Engineer: The target is a bacterial polyhydroxyalkanoate synthesis regulator: MIKEILKNAAMVGLGIMSLSEEKLKEVIKEMESRGEVSKKEGEEIIKDLLKKIEEERKAVENRMAAALKNSFAKMNIATRGDLVKLEKRVHNLEKKVKELMQERED

The starting design is a 92-residue minibinder: DFIEFLKSLTNTQRALIVLGKLIEIRERGTPEGAEEFYQIIVKAIKWLAGGAEESLKEIIEEAIEALEKHPVPDEEFTESQLNVLKMLAEVV

The two are predicted to dock like this:
């Protein structure tokens, strides 16, 4: 159960993080090259989507964090041994996310 | 529960998640599926910009069908994406 929750959270997080300005511009440029949008339309779509992404990313991250915290609270009857295992898994996930963010910065 | 998390999101938030997943699926997928995923990505972008003729549910269902037809070579990744997309389609 907790492994599945962390896996689903990671999959959602990776999807949101993959919506970078660079990747969005690449898709919009592809649309422009195929004649599906004009260059002006592409610039407007990029601006609008980047605004939406910025506004919504924090809200989704906060809701995910709250959902994970709530799931951990509902497992309040878990043994101490189960808590240690959970702490180890959370630590490994945080390390992985940090590595991905650092690779992106570099 | 993860479904309750998805129910708590707006359709704009759900569409942004779907867009990000489709971009990743296309990047990691086979060349045979790339054009189909591109077309669905375009629909998701238009939905977010307010110009789509299709509903968000229809766009997600197309993504599910396309991924079932053109799975990513990583079977575990493909199944995980299908599960999330199917849950999103259910809550939209």
């Amino acid at each position: 159960m907790i492994k599945e929750i962390l896996k689903n959270a990671a999959m959602v997080g990776l999807g949101i993080m993959s919506l970078s300005e660079e990747k969005l511009k690449e898709v919009i440029k592809e649309m422009e090259s195929r004649g599906e949008v004009s260059k002006k339309e592409g610039e407007e779509i990029i601006k609008d989507l980047l605004k939406k992404i910025e506004e919504e990313r924090k809200a989704v991250e906060n809701r995910m964090a709250a959902a994970l915290k709530n799931s951990f609270a509902k497992m309040n009857i878990a043994t101490r041994g189960d808590l240690v295992k959970l702490e180890k898994r959370v630590h490994n996930l945080e390390k992985k996310v940090k590595e991905l963010m650092q690779e992106r910065e570099d | 529960d993860f479904i309750e998390f998805l129910k708590s999101l707006t359709n704009t938030q759900r569409a942004l998640i779907v867009l990000g997943k489709l971009i990743e699926i296309r990047e990691r997928g086979t060349p045979e599926g790339a054009e189909e995923f591109y077309q669905i990505i375009v629909k998701a972008i238009k939905w977010l910009a307010g110009g789509a003729e299709e509903s968000l549910k229809e766009i997600i269902e197309e993504a599910i069908e396309a991924l079932e037809k053109h799975p990513v070579p990583d079977e575990e990744f493909t199944e995980s994406q299908l599960n999330v997309l199917k849950m999103l389609a259910e809550v939209v």

How does it sit?

Analyst: Mainly with its first three helices against a largely helical site. Binder F5, L16, I17 and Y38 cover nonpolar patches around target V12, L19 and M31, while binder Q13, R26 and E27 make polar links to target E56, E30 and K23. Every structure and binding effect here comes from computation, with nothing measured. Each step alters the binder and is compared with the working design, the best so far.

Engineer: First come L19->Y, I23->P, R26->K and Y38->F. Binder L19 meets the target's own L19, I23 rests on target K23 and V27, R26 pairs with E30, and Y38 lies along E30, M31 and R34, hydrogen bonding to E36. Verdict?

Analyst: Detrimental, by prediction. Y19 adds target L24, but P23 loses steady contact, K26 only grazes E30, and F38 lacks the hydroxyl for E36. Proline may also disturb the second helix, though no single swap can be blamed.

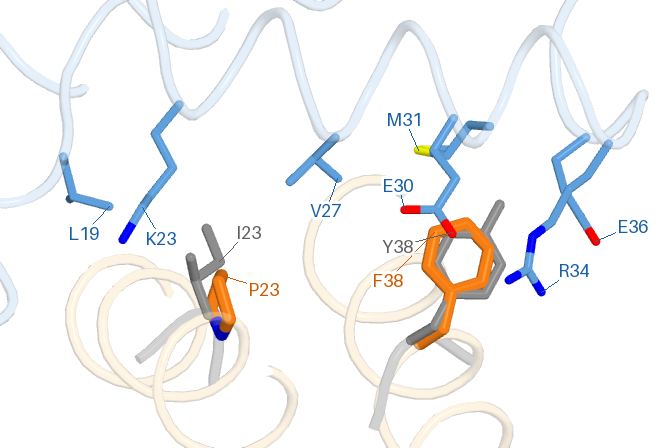
Y38->F and I23->P near target K23, V27, M31 and E36, with old side chains gray, new ones orange and target residues blue. Throughout, dashed lines are the polar contacts of just the one model drawn; the text goes by what most predictions agree on, which may be fewer bonds.

Engineer: Does binding survive L16->Y and Q81->M intact? Binder L16 nestles among target L19, K52, I53 and E56, and Q81 brushes M11.

Analyst: Yes, intact in the prediction. Y16 gives up target L19 but hydrogen bonds to the backbone of target L49, while M81 remains marginal. Gains and losses may cancel, and neither swap is kept.

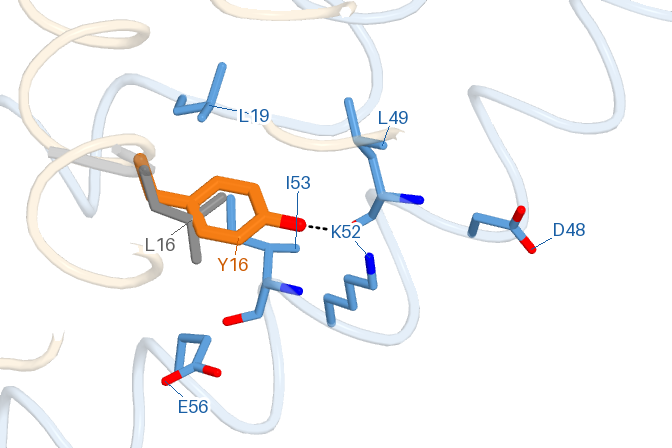
L16->Y among target L19, L49, K52, I53 and E56.

Engineer: Which direction does affinity move with S8->Y and I17->F? Binder S8 hydrogen bonds to the backbone of target R63, and I17 touches V12 and I16.

Analyst: Nowhere; predicted affinity stays about level. Y8 keeps the bond and leans on R63, while F17 holds V12 and trades I16 for G15. The rings seem to rearrange contacts without improving them.

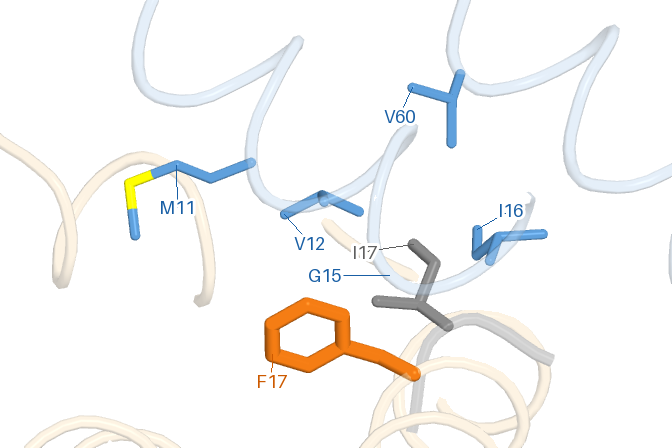
I17->F beside target V12, G15 and I16.

Engineer: Next are F2->L, K21->I, E27->A and V42->R. Binder F2 covers target N8 and V12, K21 hydrogen bonds to M11's backbone, E27 pairs with K23, and V42 touches M31. True or false: this variant binds less tightly.

Analyst: False; modelled binding is roughly equal. L2 loses V12, I21 only skims G15, and A27 drops its salt bridge. R42 forms another with target E36, perhaps compensating. The starting design stays.

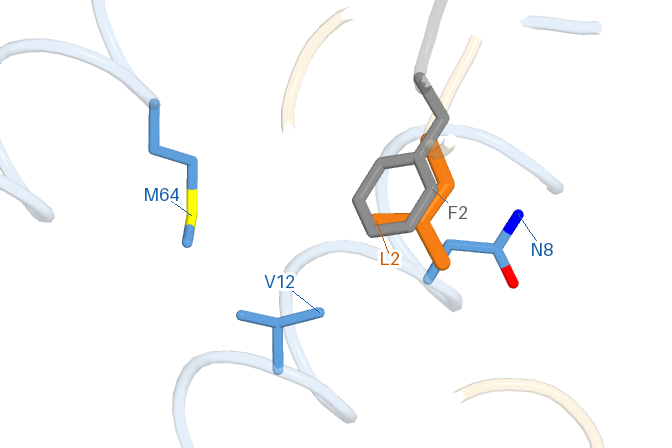
F2->L near target N8, V12 and M64.

Engineer: Verdict on Q39->S and S80->A? Binder Q39 lightly touches target R34 and E36, and S80 just reaches M11.

Analyst: Neutral, as computed. S39 has no lasting contact, and A80 settles against M11. Both positions are probably too peripheral for such small changes to count.

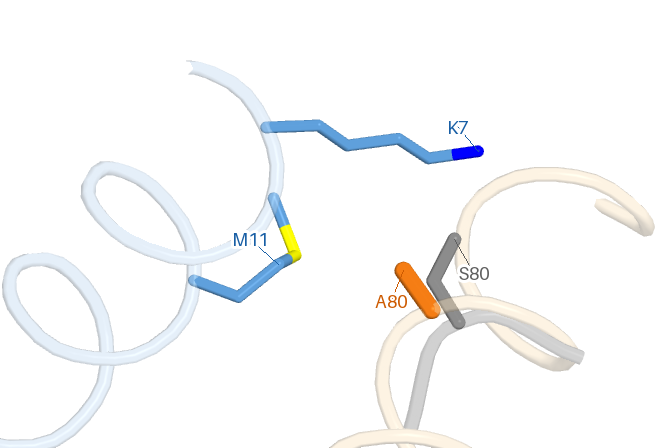
S80->A near target K7 and M11.

Engineer: Does binding survive F5->W and L9->V? Binder F5 sits among target V12, R63, M64 and A67, while L9 grazes V60 and R63.

Analyst: Yes, it is predicted to hold steady. W5 keeps only V12 and R63, and V9 just brushes R63. The larger ring may make up for lost partners, but it brings no advantage.

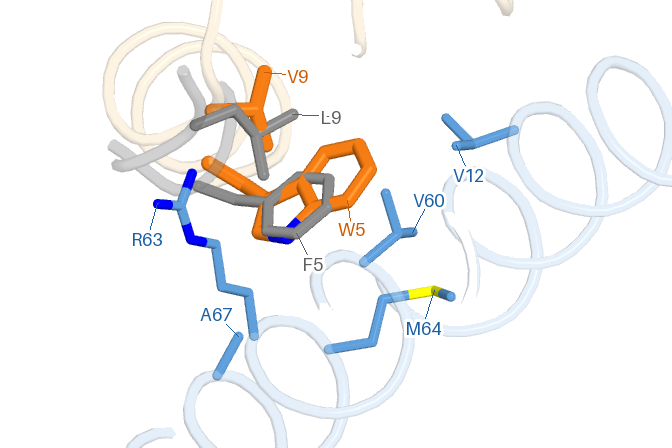
F5->W and L9->V near target V12, V60, R63, M64 and A67.

Engineer: Which way does affinity go with K21->L alone? The binder's lysine donates a hydrogen bond to the backbone of target M11.

Analyst: Upward, in the model, so this becomes the working design. L21 lies against target G15, and nearby binder E24 gains contact with L14 and a hydrogen bond to S18. Glycine leaves an open patch on a helix, which leucine can plausibly cover without the cost of burying a charge. The earlier isoleucine hardly reached it, though other swaps cloud that comparison.

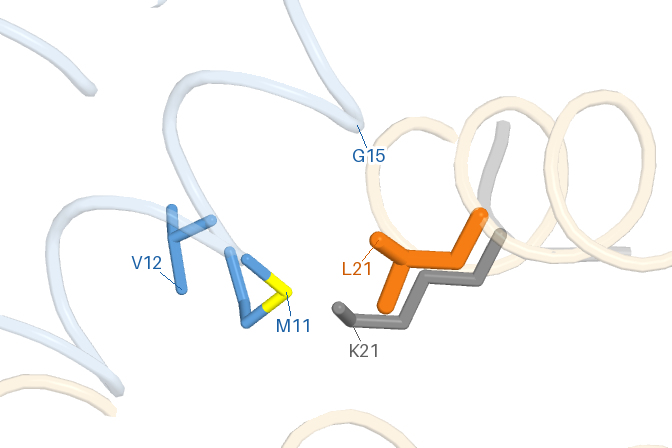
K21->L beside target M11, V12 and G15.

Engineer: Now I23->L and Q81->A. In this design, binder I23 touches target V27 and Q81 touches M11. True or false: the variant binds less tightly.

Analyst: False; it is predicted to bind more tightly, and both swaps carry forward. Each keeps its partner, while binder L21 gains target M11 and binder S80 loses it. Those contacts explain little. Leucine and alanine both favor helices, which might help.

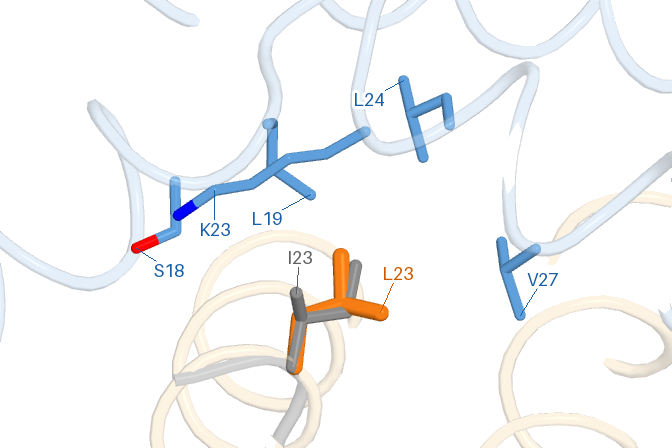
I23->L near target L19, K23, L24 and V27.

Engineer: Verdict on L16->K, L21->I, E24->T and V42->Q? Binder L16 contacts target L19, K52, I53 and E56, and L21 covers M11 and G15. E24 engages L14, S18 and K23, and V42 meets M31.

Analyst: Neutral, by prediction. K16 forms a salt bridge with target E56, which binder Q13 releases. I21 loses G15, T24 loses K23, and Q42 retains M31. The new charge pair may offset the losses, but nothing is adopted.

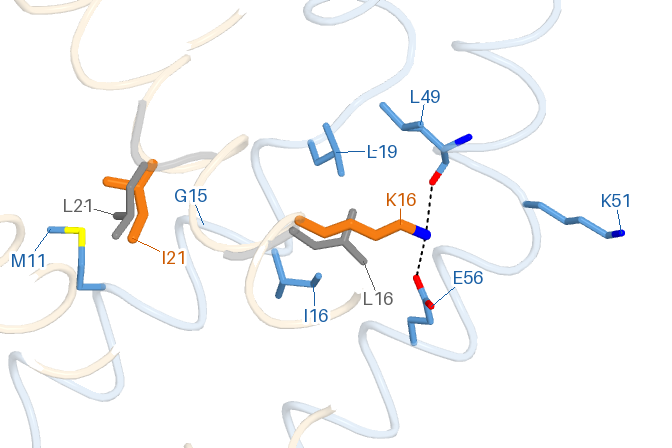
L16->K and L21->I near target M11, G15, L19, L49 and E56.

Engineer: Does binding survive Q13->N intact? Binder Q13 hydrogen bonds to target E56 and lies against both E56 and V60.

Analyst: No, predicted binding weakens sharply. N13 still bonds to E56, adds a bond to R63 and touches V60, but no longer lies along E56. Being one carbon shorter, it may pull the helix into a poorer fit. That is tentative, since Q13 lost E56 in the previous step with no net penalty.

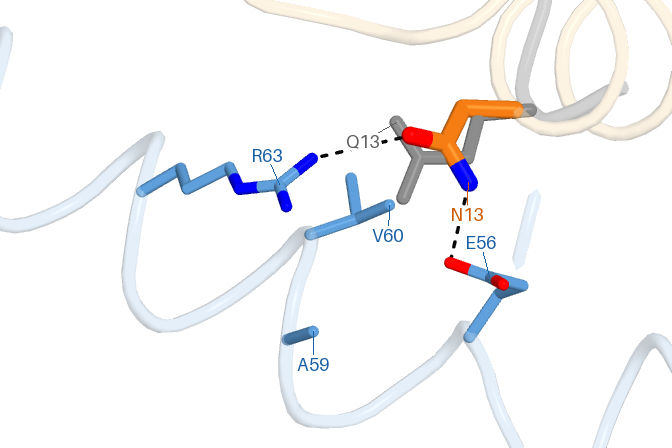
Q13->N among target E56, A59, V60 and R63.

Engineer: Where does affinity move with R28->Y and V42->T? Binder R28 skims target L14, and V42 rests on M31.

Analyst: Nowhere much, as modelled. Y28 finds no stable partner, and T42 keeps M31. Arginine and glutamine kept it too, so position 42 looks permissive.

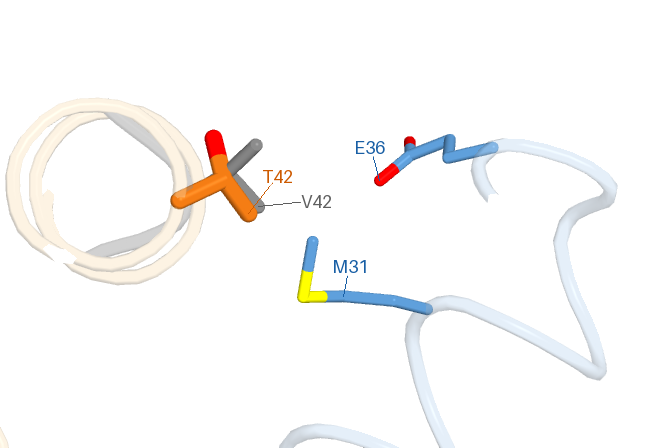
V42->T beside target M31 and E36.

Engineer: Then L21->N and R26->S. Binder L21 covers target M11 and G15, while R26 pairs with E30 near the like-charged R34. True or false: this binds less tightly.

Analyst: True, and by a large predicted margin. N21 keeps only M11, S26 loses the salt bridge, and binder E24 no longer nestles against target L14 and S18. A polar amide on a greasy patch and a missing charge pair are both plausible causes, and this step cannot separate them.

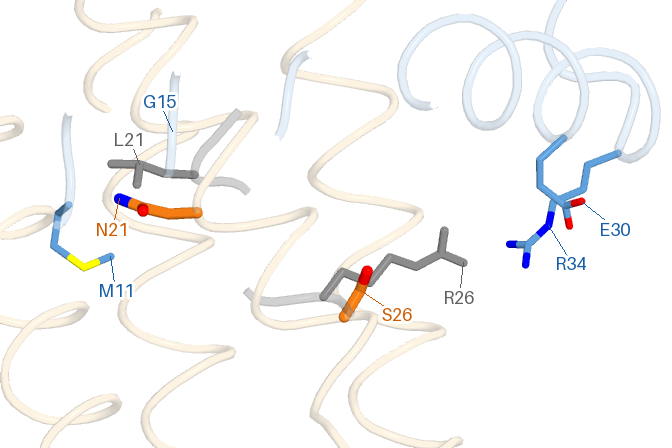
L21->N and R26->S near target M11, G15, E30 and R34.

Engineer: Verdict on N11->D? Binder N11 has no regular contact with the target.

Analyst: Neutral, as computed. D11 has none either, so the new charge is probably too distant to matter.

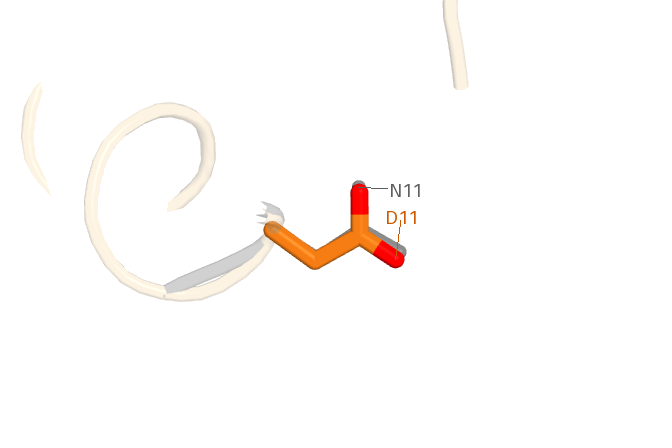
N11->D, with no target residue near enough to draw.

Engineer: Does binding survive D1->S, L19->F, A49->R and G51->N? Binder D1 grazes target S71, L19 meets target L19, A49 brushes target I45, and G51 has no steady partner.

Analyst: Yes, and it is predicted to improve, so all four join the working design. F19 spans target L19, L24 and L49, a hydrophobic cluster suited to a ring. R49 rests on target I45 and forms a salt bridge with D48. S1 and N51 make no lasting contact. The new interactions are plausible contributors, but none is isolated.

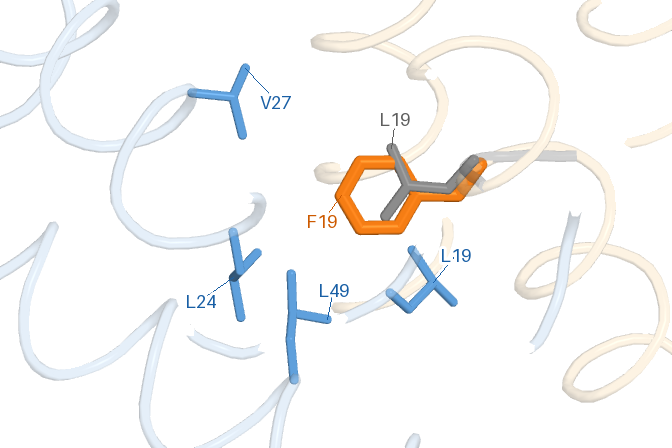
L19->F among target L19, L24, V27 and L49.

Engineer: Which direction with R49->D? That binder arginine touches target I45 and pairs with D48.

Analyst: Nowhere; computed affinity is about unchanged, and R49 stays. D49 puts like charge beside target D48, and binder F19 loses target L49, while binder I45 gains target V27 and I28. Either repacking compensates or the salt bridge contributes little.

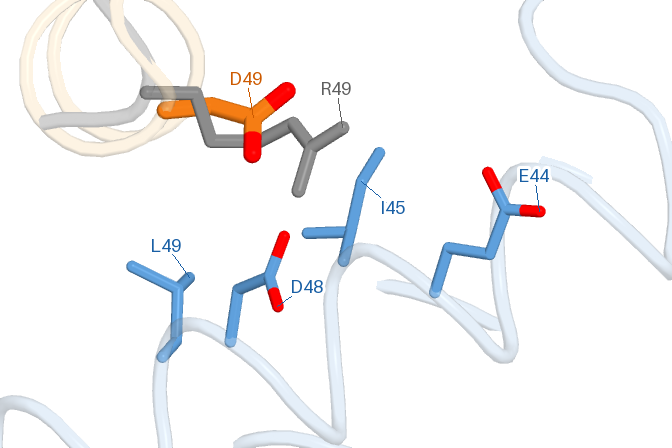
R49->D near target E44, I45, D48 and L49.

Engineer: Now F2->Y and L21->M. Binder F2 covers target N8, A9 and V12, and L21 covers M11 and G15. True or false: the variant binds less tightly.

Analyst: True, far less tightly by prediction, and the complex is too uncertain to read contacts from. Tyrosine's hydroxyl might be hard to accommodate, or methionine might fit poorly, but both ideas are conjecture.

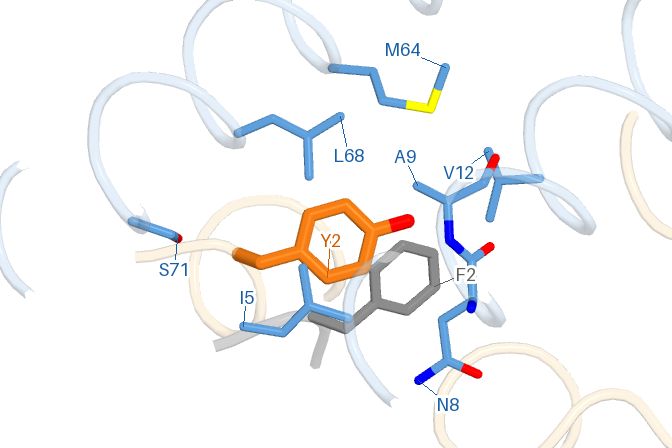
F2->Y near target N8, A9, V12 and M64.

Engineer: Verdict on F19->L with L21->M? Binder F19 reaches target L19, L24 and L49, and L21 again sits on M11 and G15.

Analyst: Neutral in the prediction, so neither is kept. Binder L19 retains only target L19, and M21 only M11. Methionine seems tolerable here, which casts suspicion on F2->Y in the previous step, although the backgrounds differ. The ring at 19 also looks dispensable in this pairing.

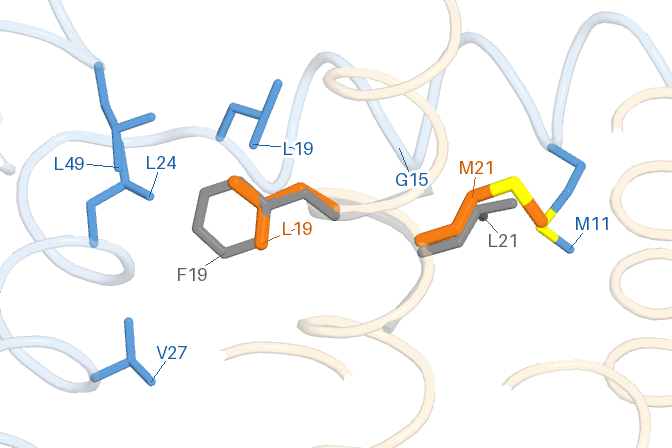
F19->L and L21->M near target M11, G15, L19, L24 and L49.

Engineer: Which design is best overall?

Analyst: The one carrying D1->S, L19->F, K21->L, I23->L, A49->R, G51->N and Q81->A. It has a confidently modelled interface and is predicted to bind far better than the start.

Its sequence is: SFIEFLKSLTNTQRALIVFGLLLEIRERGTPEGAEEFYQIIVKAIKWLRGNAEESLKEIIEEAIEALEKHPVPDEEFTESALNVLKMLAEVV

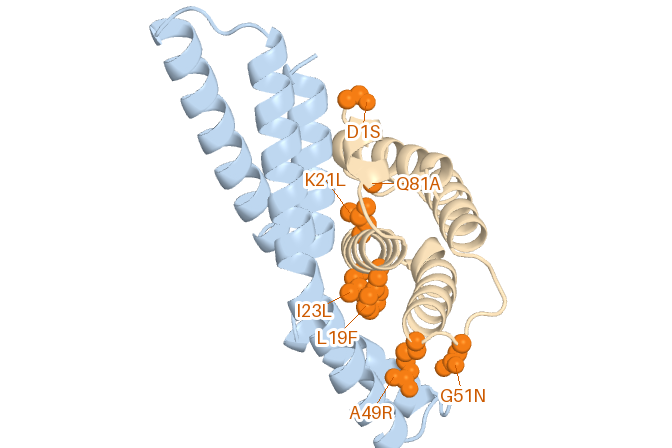
The whole final complex, with the target pale blue, the binder pale orange and side chains that differ from the start as orange spheres.

Engineer: So what does this target want from a binder?

Analyst: The predictions favor nonpolar coverage along its helices. That means binder F2 and F5 around target V12, leucine at 21 over M11 and G15, leucine at 23 on V27, and hydrophobic residues at 16 and 19 near target L19, though 16 accepts other long side chains.

Around that surface, they favor keeping binder Q13 at target E56 and V60, R26 opposite E30, and Y38 across M31 and E36. Binder positions 11, 42 and 49 look tolerant, and extra aromatic bulk or an added salt bridge does not reliably help.

The clearest thing to avoid is shortening Q13 to asparagine. Tyrosine at 2, asparagine at 21, proline at 23 and shorter replacements for R26 are also suspect, though each is predicted to weaken binding only as part of a combination.